Antibody variants against a Pseudomonas antitoxin domain

The antibody Fv covered a largely helical surface, where leucines lay among aspartates, histidines and basic side chains. That surface belonged to the antitoxin Xre/MbcA/ParS-like toxin-binding domain-containing protein from Pseudomonas. All structures were predicted, and every change in binding was computed from them rather than measured.

Target: MAKPHARPVHRQSGASLLRSTLSPDQHDRYLEVLDAAKSLFGGDLDAALHWLSCPLKAFGGKAPAAMVTTRLETDTAIELIRRLEHGFVA

Starting design: VH: QVQLVQSGAEVKKPGASVKVSCKASGYTFTSYAIHWVRQAPGQGLEWMGYIRPSTGGTNYHQNFKDRVTMTRDTSISTAYMELSRLRSDDTAVYYCARDEEYYGITEGFDPWGQGTTVTVSS VL: DIVMSQSPSSLSASVGDRVTITCKSSQSVILSFYDENVLAWYQQKPGKSPKLLIYWASNRASGVPDRFSGSGSGTDFTLTISSLQPEDFATYYCQQYYNGPTFGQGTKLEIK

A model of the two together, with the target as the first chain:
Amino acid sequence: MAKPHARPVHRQSGASLLRSTLSPDQHDRYLEVLDAAKSLFGGDLDAALHWLSCPLKAFGGKAPAAMVTTRLETDTAIELIRRLEHGFVA
Amino acid sequence: QVQLVQSGAEVKKPGASVKVSCKASGYTFTSYAIHWVRQAPGQGLEWMGYIRPSTGGTNYHQNFKDRVTMTRDTSISTAYMELSRLRSDDTAVYYCARDEEYYGITEGFDPWGQGTTVTVSS
Amino acid sequence: DIVMSQSPSSLSASVGDRVTITCKSSQSVILSFYDENVLAWYQQKPGKSPKLLIYWASNRASGVPDRFSGSGSGTDFTLTISSLQPEDFATYYCQQYYNGPTFGQGTKLEIK
């Protein structure tokens, strides 16, 4: 599985340059997807991060981590994660 | 100055609920997750879960998932942890702590609130 | 849950001593995605809340004196205090955050 192109930037306490490159809404949506993936993998952050980076046919070749451009995209990603976690989600 | 100030000590009977507050100041409340950690007398630290104040999203440790509710009120920069169906072994100091995080990856908890003692006894 | 085992459980030392405290995790705490050891060290004095000392195994938190250092990788980690000061007598905890955070049982550092 390929890592994301952007690497984390080391930061001083209280600020992150990477956070400043995403809009506040996109950053929040990314964290929603990340939290859902963490739950899917039983709290295994490393497994969640690797899965988030993998392009999926269900998302038209986008990785789940990239499903943050619109609210609709993000909801689609979270719904898939919920279905995978519970087998069936209403 | 970055600061988390918690509500005062509570004495409860078994079966009751307790709700502890954690008021943040000196930073943007919605930018950092708030974790809850407890410490029984003479014991180590036990993680209970976190809330993301921006979204209200939560993640609970399995041992507390059916008894804990974490909420927040962003208008007053305050997080809350409610623990229901209290037992005597829930007697502990309860801390809130800010997650110093980078893109969802914890860099450690800083700062911590001063702690709230909850005593559960008949 | 990942079990964090600290050693020793307690020790006595004098001002000026060099002290090492170890922490072992039941599994690796390297996030392979970032190649980072997601481990922290905290200091807690009686009646007080914990204070962050070290994050990502070896980085000092803001305001932490340079006599504190962290090292190690994978499952074996060490906190070193190079020259003890009177204010360093406390209980020290390691913490992993590879998955749901867990803490070591603590190491109590007492004055000799």

Antibody residues carry HC (heavy chain) or LC (light chain) and are numbered sequentially along each chain; residues without a chain label are the target's. Each step was compared with the parent, the best design so far.

1. HC Ile105Val, LC Ile30Pro and LC Phe33Ala came together. HC Ile105 had rested on Leu45 and Leu49, LC Ile30 had grazed Asp46, and LC Phe33 had covered Leu49, His50 and Ser53. The calculation disfavored the variant. No reliable pose emerged; smaller hydrophobic side chains or a proline-constrained loop may have been responsible.

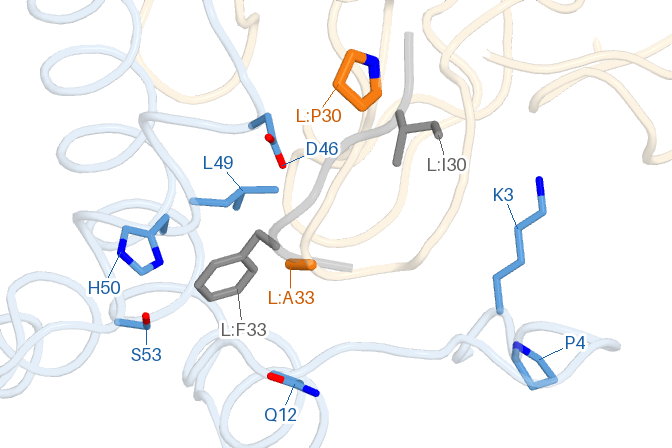
LC Phe33Ala and LC Ile30Pro, old side chains gray and new orange, with target Asp46, Leu49 and His50 in blue. These views use one predicted model apiece and draw its polar contacts as dashes; some don't hold up in repeat predictions, and the text doesn't count them.

2. HC Tyr102Trp and HC Gly104Trp enlarged a tyrosine that had brushed Arg7 and a glycine lying lightly against Leu31 and Leu34. The predicted effect was strongly negative. The model could not place the antibody confidently, perhaps because two indole rings overcrowded CDR-H3.

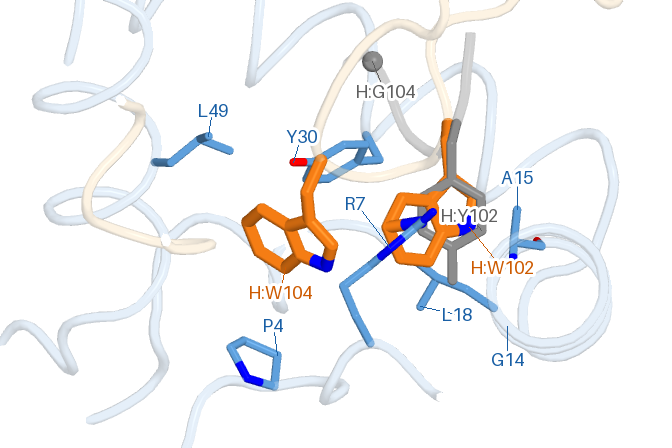
HC Tyr102Trp and HC Gly104Trp, with target Arg7, Leu18 and Tyr30.

3. HC Arg52Lys altered a residue that had packed against Leu31 and formed a salt bridge with Asp35. Alongside came HC Ser54His, at the edge of Asp28, and HC Glu107Trp, where no steady contact existed. The variant came out behind in the prediction. Its pose was uncertain; lysine may have substituted poorly for arginine's broad, hydrogen-bonding tip.

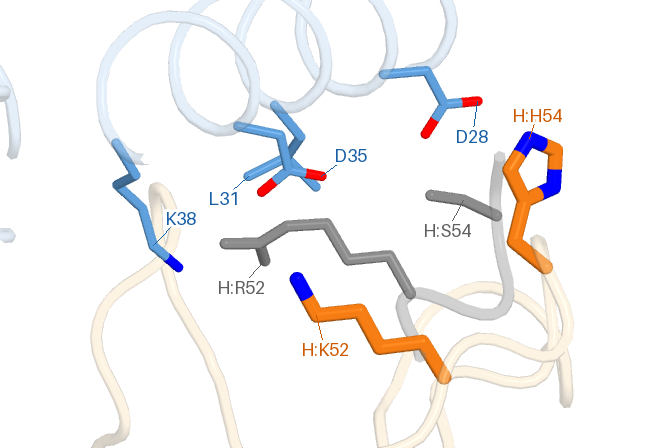
HC Arg52Lys and HC Ser54His, with target Asp28, Leu31 and Asp35.

4. HC Glu100Ile replaced a residue without a steady target partner, while LC Phe33Gly removed the ring lying on Leu49, His50 and Ser53. The calculation favored the pair, which became the parent. HC Ile100 made no lasting contact and LC Gly33 only grazed Arg11, but the antibody shifted: HC Tyr50 packed against Lys38 and HC Asn59 hydrogen-bonded to the Asp35 backbone. Repositioning may have outweighed the lost packing.

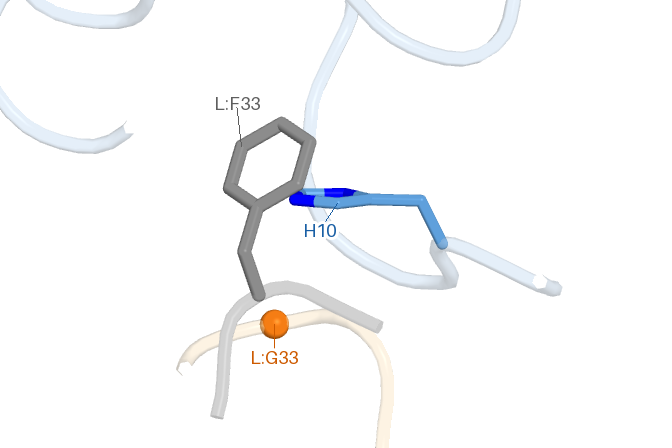
LC Phe33Gly with target His10, the old binder laid onto the new pose.

5. HC Glu107Leu changed a residue lacking steady contacts, and LC Gly33Phe returned the ring where glycine had skimmed Arg11. The model found this variant less likely to bind. The ring regained its partners, but the new HC Tyr50 and HC Asn59 contacts vanished, and HC Arg52 approached the likewise positive Lys38. The local gain apparently carried a cost elsewhere.

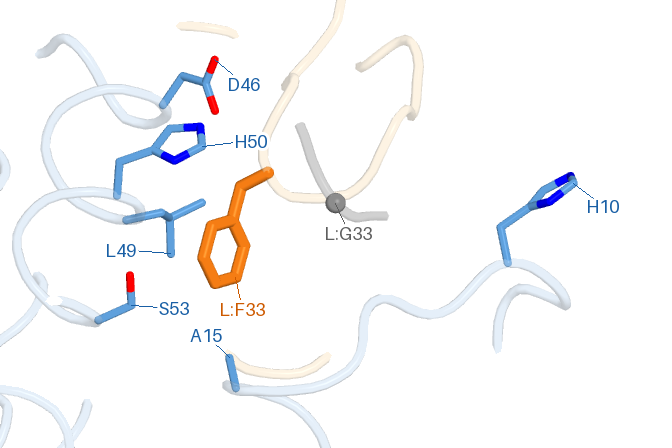
LC Gly33Phe, with target Leu49, His50 and Ser53.

6. HC Asn59Gly removed a side chain bonded to the backbones of Asp35 and Ser39; LC Trp56Glu and LC Asn99Ile replaced residues resting on Pro8 and Asp44, respectively. Together they were predicted to impair binding. LC Glu56 paired with Arg7 and LC Ile99 met Gly43 and Asp44, probably too little to repay the hydrogen bonds lost, including HC Tyr50's to Lys38.

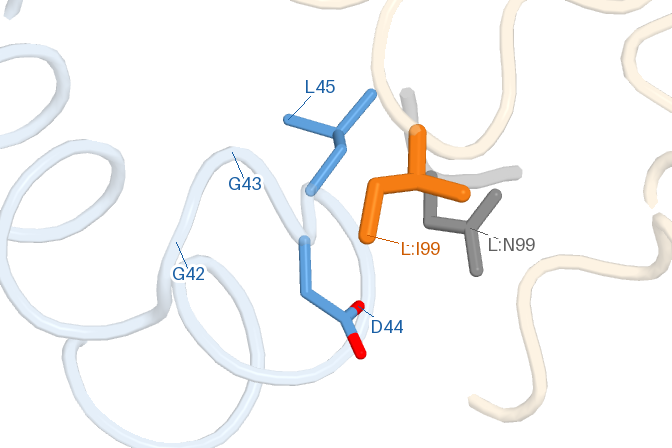
LC Asn99Ile, with target Gly43 and Asp44.

7. HC Tyr102Met, LC Gly33Tyr and LC Ser58Glu changed residues that had, respectively, leaned on Pro8, grazed Arg11 and touched nothing steadily. The predicted effect was negative. LC Tyr33 reached Leu49 and His50, but HC Met102 only brushed His27, and HC Tyr50 and HC Asn59 lost contacts, suggesting a trade like that in step 5.

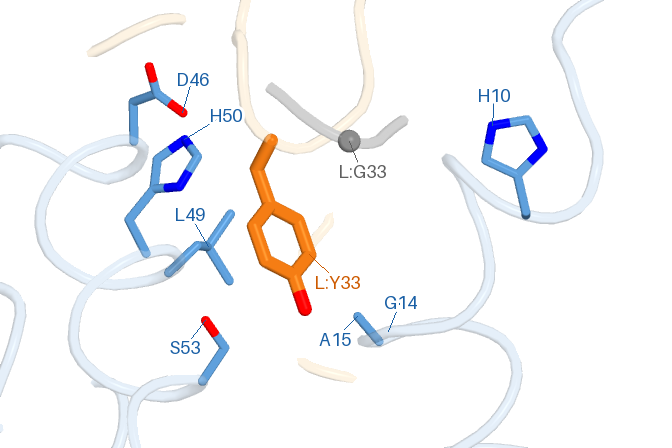
LC Gly33Tyr, with target Asp46, Leu49 and His50.

8. LC Tyr97Phe removed a hydroxyl from a residue grazing Leu45, and LC Gly100Leu added a side chain where the backbone bonded to Gly43. This variant came out ahead in the prediction and became the parent. LC Phe97 still grazed Leu45, while LC Leu100 kept the bond and covered Gly42 and Gly43. Glycines leave their backbone open to packing, a plausible source of the gain, though neither mutation was tested alone.

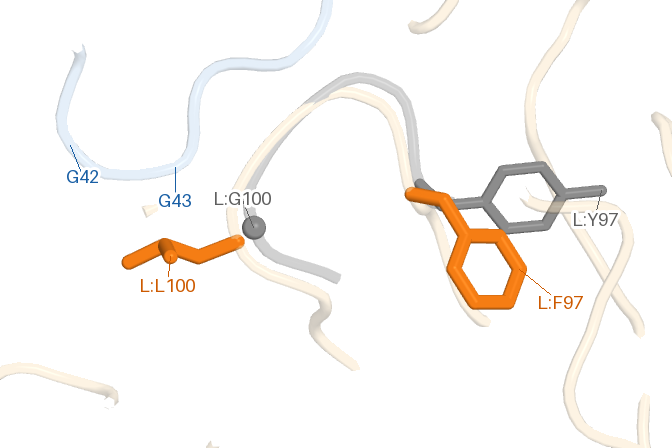
LC Gly100Leu and LC Tyr97Phe, with target Gly42 and Gly43.

9. LC Tyr98Ile and LC Asn99Met replaced a tyrosine hydrogen-bonded to Asp46 and the Leu45 backbone, and an asparagine lying against Asp44. The calculation strongly disfavored them. No dependable pose remained; two nonpolar replacements may have suited this acidic patch poorly.

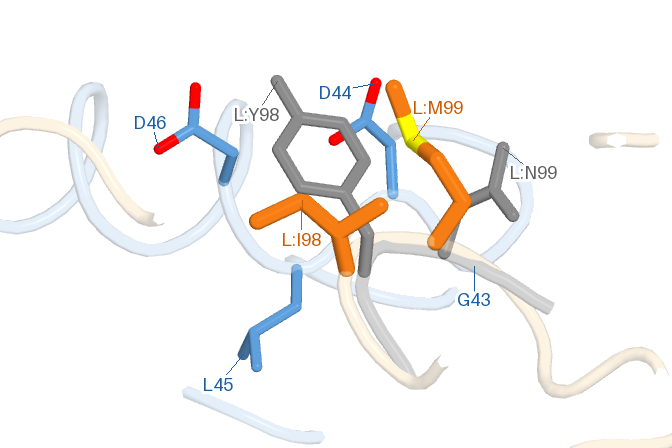
LC Tyr98Ile and LC Asn99Met laid onto the parent's pose, with target Asp44, Leu45 and Asp46.

10. HC Glu107Asp, at a position without steady contacts, joined LC Gly33Phe and LC Tyr98Gly. The glycine had shared a backbone bond with Arg11, and the tyrosine had held Leu45 and Asp46. Predicted binding was about unchanged, so the parent stayed. HC Asp107 bonded to His10, LC Phe33 covered Leu49, His50 and Ser53, and LC Gly98 kept only the backbone bond to Leu45. Gains and losses seemingly cancelled.

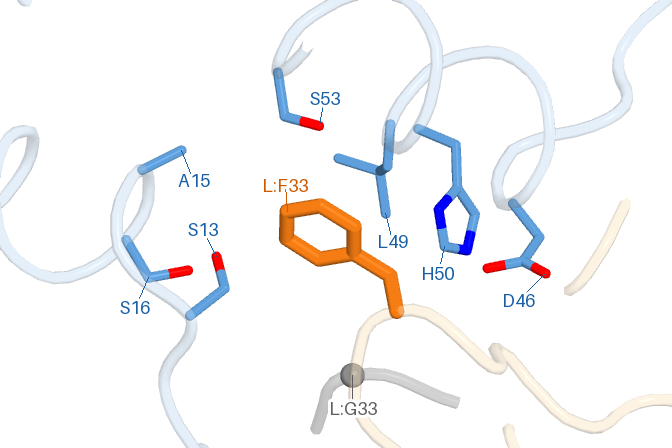
LC Gly33Phe, with target Asp46, Leu49, His50 and Ser53.

11. HC Tyr50Arg changed a hydrogen-bond partner of Asp35. HC Tyr103Phe altered a ring nestled among Leu18, Arg19, Leu22, His27 and Tyr30 and bonded to the Arg19 backbone. By the model, binding became far less likely. HC Arg50 formed a salt bridge with Asp35 but sat near Lys38, while HC Phe103 lost the Arg19 bond and Leu18 contact. Charge repulsion, the missing hydroxyl or both could have been responsible.

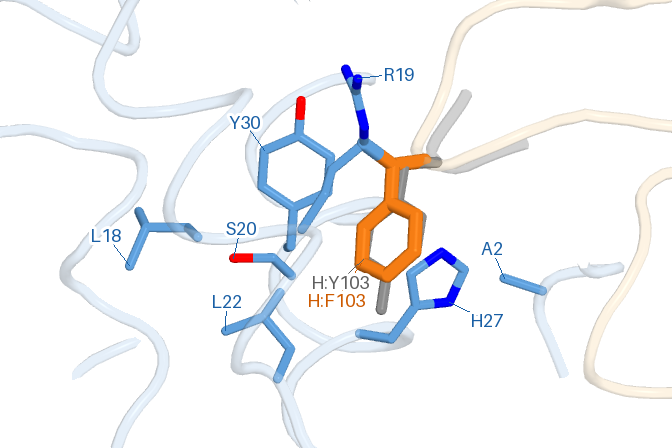
HC Tyr103Phe, with target Leu18, Arg19, Leu22 and Tyr30.

12. HC Glu107Leu and LC Ile30Tyr changed residues without steady partners, while LC Gly33Phe replaced the glycine bonded to Arg11. The trio was predicted to improve binding and was carried forward. LC Phe33 covered Leu49, His50 and Ser53. In the shifted pose HC Ser54 bonded to Asp28, HC Glu101 bonded to His27 and HC Ile105 met Leu45, although HC Tyr50 left Asp35. Step 5 had included two of these mutations, so the difference probably involved the step 8 background or LC Tyr30, which itself only grazed Asp46.

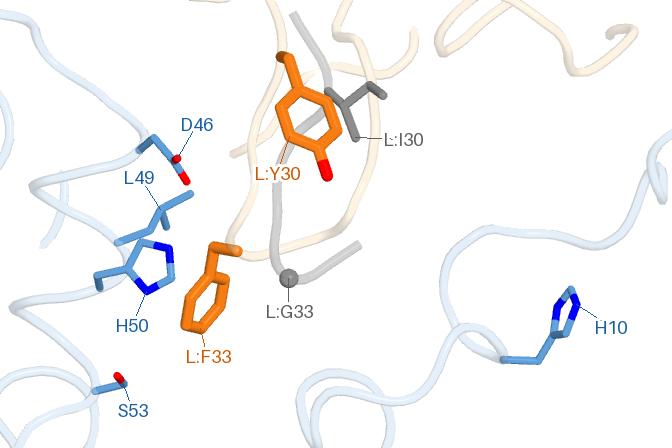
LC Gly33Phe and LC Ile30Tyr, with target Asp46, Leu49 and His50.

13. LC Phe33Ser removed the ring from Leu49, His50 and Ser53, and LC Asn59Thr changed a residue with no lasting contact. The variant fell far behind in the prediction. LC Ser33 bonded to Asp46 and touched Leu49 but lost His50 and Ser53. This parent probably relied on the ring, although the design in step 4 had managed without it by shifting.

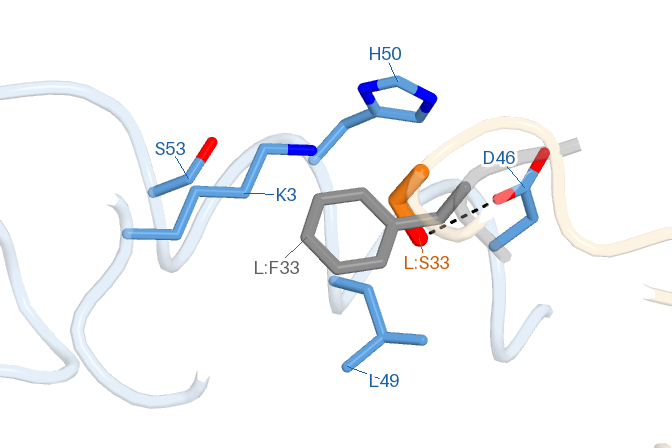
LC Phe33Ser, with target Asp46, Leu49, His50 and Ser53.

14. HC Glu101Gln and HC Tyr102Glu altered a hydrogen-bond partner of His27 and a ring resting on Arg19. They were predicted to impair binding greatly. HC Gln101 merely skimmed Leu31 and HC Glu102 hardly reached Arg19, while HC Arg52, HC Ser54 and HC Tyr103 each lost a contact. Moving the charge and removing the ring may have unseated the heavy chain.

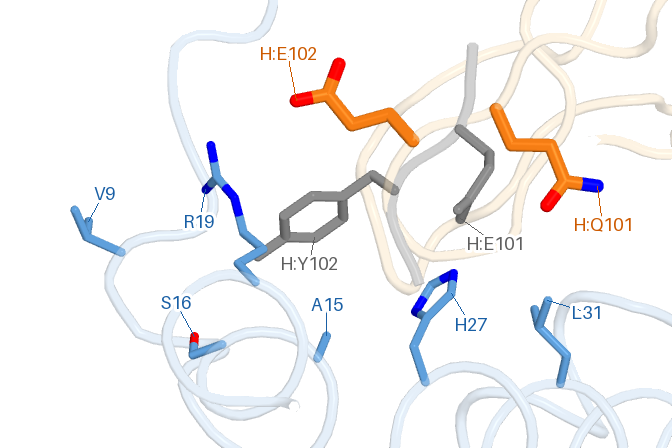
HC Glu101Gln and HC Tyr102Glu, with target Arg19, His27 and Leu31.

15. LC Tyr55Trp, in the framework, and LC Asn99Thr replaced residues with no steady contacts in this parent. The predicted effect was roughly neutral, and neither was kept. LC Trp55 reached His10 and Leu18, so the added contacts did not explain the result.

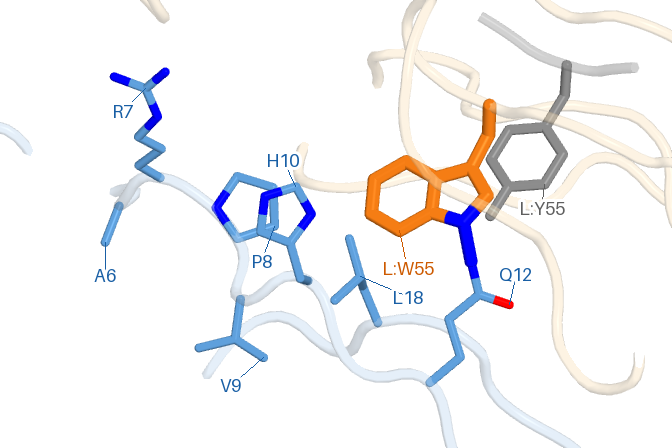
LC Tyr55Trp, with target His10 and Leu18.

16. LC Ser32Leu replaced a serine hydrogen-bonded to Asp46 and His50, and LC Trp56Ile replaced the ring against Pro8. The calculation heavily disfavored the pair. No trustworthy pose was found; leucine's bulk and lack of a hydroxyl may have disrupted a close polar fit, with lost proline packing perhaps contributing.

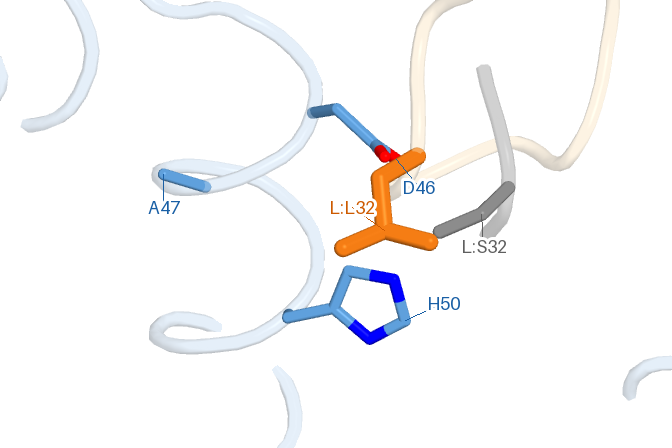
LC Ser32Leu laid onto the parent's pose, with target Asp46 and His50.

The best design came from step 12 and stood far ahead of the start in the prediction, with a confidently modelled interface. It carried HC Glu100Ile, HC Glu107Leu, LC Ile30Tyr, LC Tyr97Phe and LC Gly100Leu, with LC Phe33 restored.

Final design: VH: QVQLVQSGAEVKKPGASVKVSCKASGYTFTSYAIHWVRQAPGQGLEWMGYIRPSTGGTNYHQNFKDRVTMTRDTSISTAYMELSRLRSDDTAVYYCARDIEYYGITLGFDPWGQGTTVTVSS VL: DIVMSQSPSSLSASVGDRVTITCKSSQSVYLSFYDENVLAWYQQKPGKSPKLLIYWASNRASGVPDRFSGSGSGTDFTLTISSLQPEDFATYYCQQFYNLPTFGQGTKLEIK

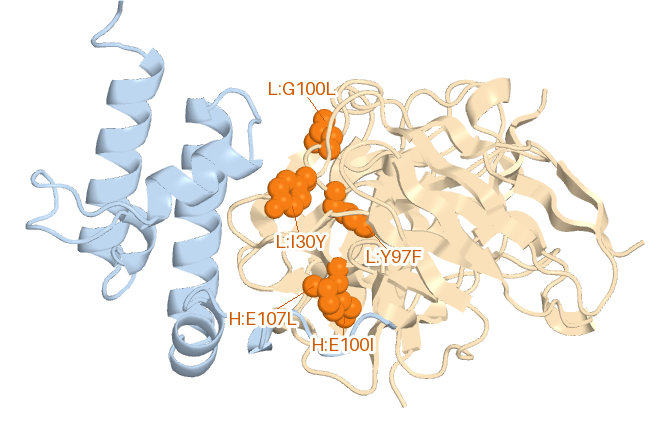
The final complex, target pale blue and binder pale orange, with side chains that differ from the start as orange spheres.

The predictions favored hydrophobic cover for the target's leucines, edged with polar bonds. On one side, HC Tyr103 supplied a ring and hydroxyl around Leu18, Arg19 and Leu22, HC Tyr102 lay on Arg19, and HC Arg52 offered positive charge to Asp35. HC Ser54 and HC Glu101 bonded to Asp28 and His27. On the other side, aliphatic HC Ile105 and LC Leu31 covered Leu45 and Leu49, small polar LC Ser32 held Asp46 and His50, and LC Tyr98 engaged Asp44 through Asp46. LC Trp56 on Pro8 and LC Glu36 paired with Arg11 completed the rim. Aromatic LC Phe33 suited the final pose, though its value depended on the surrounding sequence.

The calculation disfavored variants that crowded CDR-H3 with tryptophans, added positive charge beside Lys38, or exchanged polar partners of Asp46 for aliphatic ones. Because the mutations came in groups, each single-position preference remained an inference.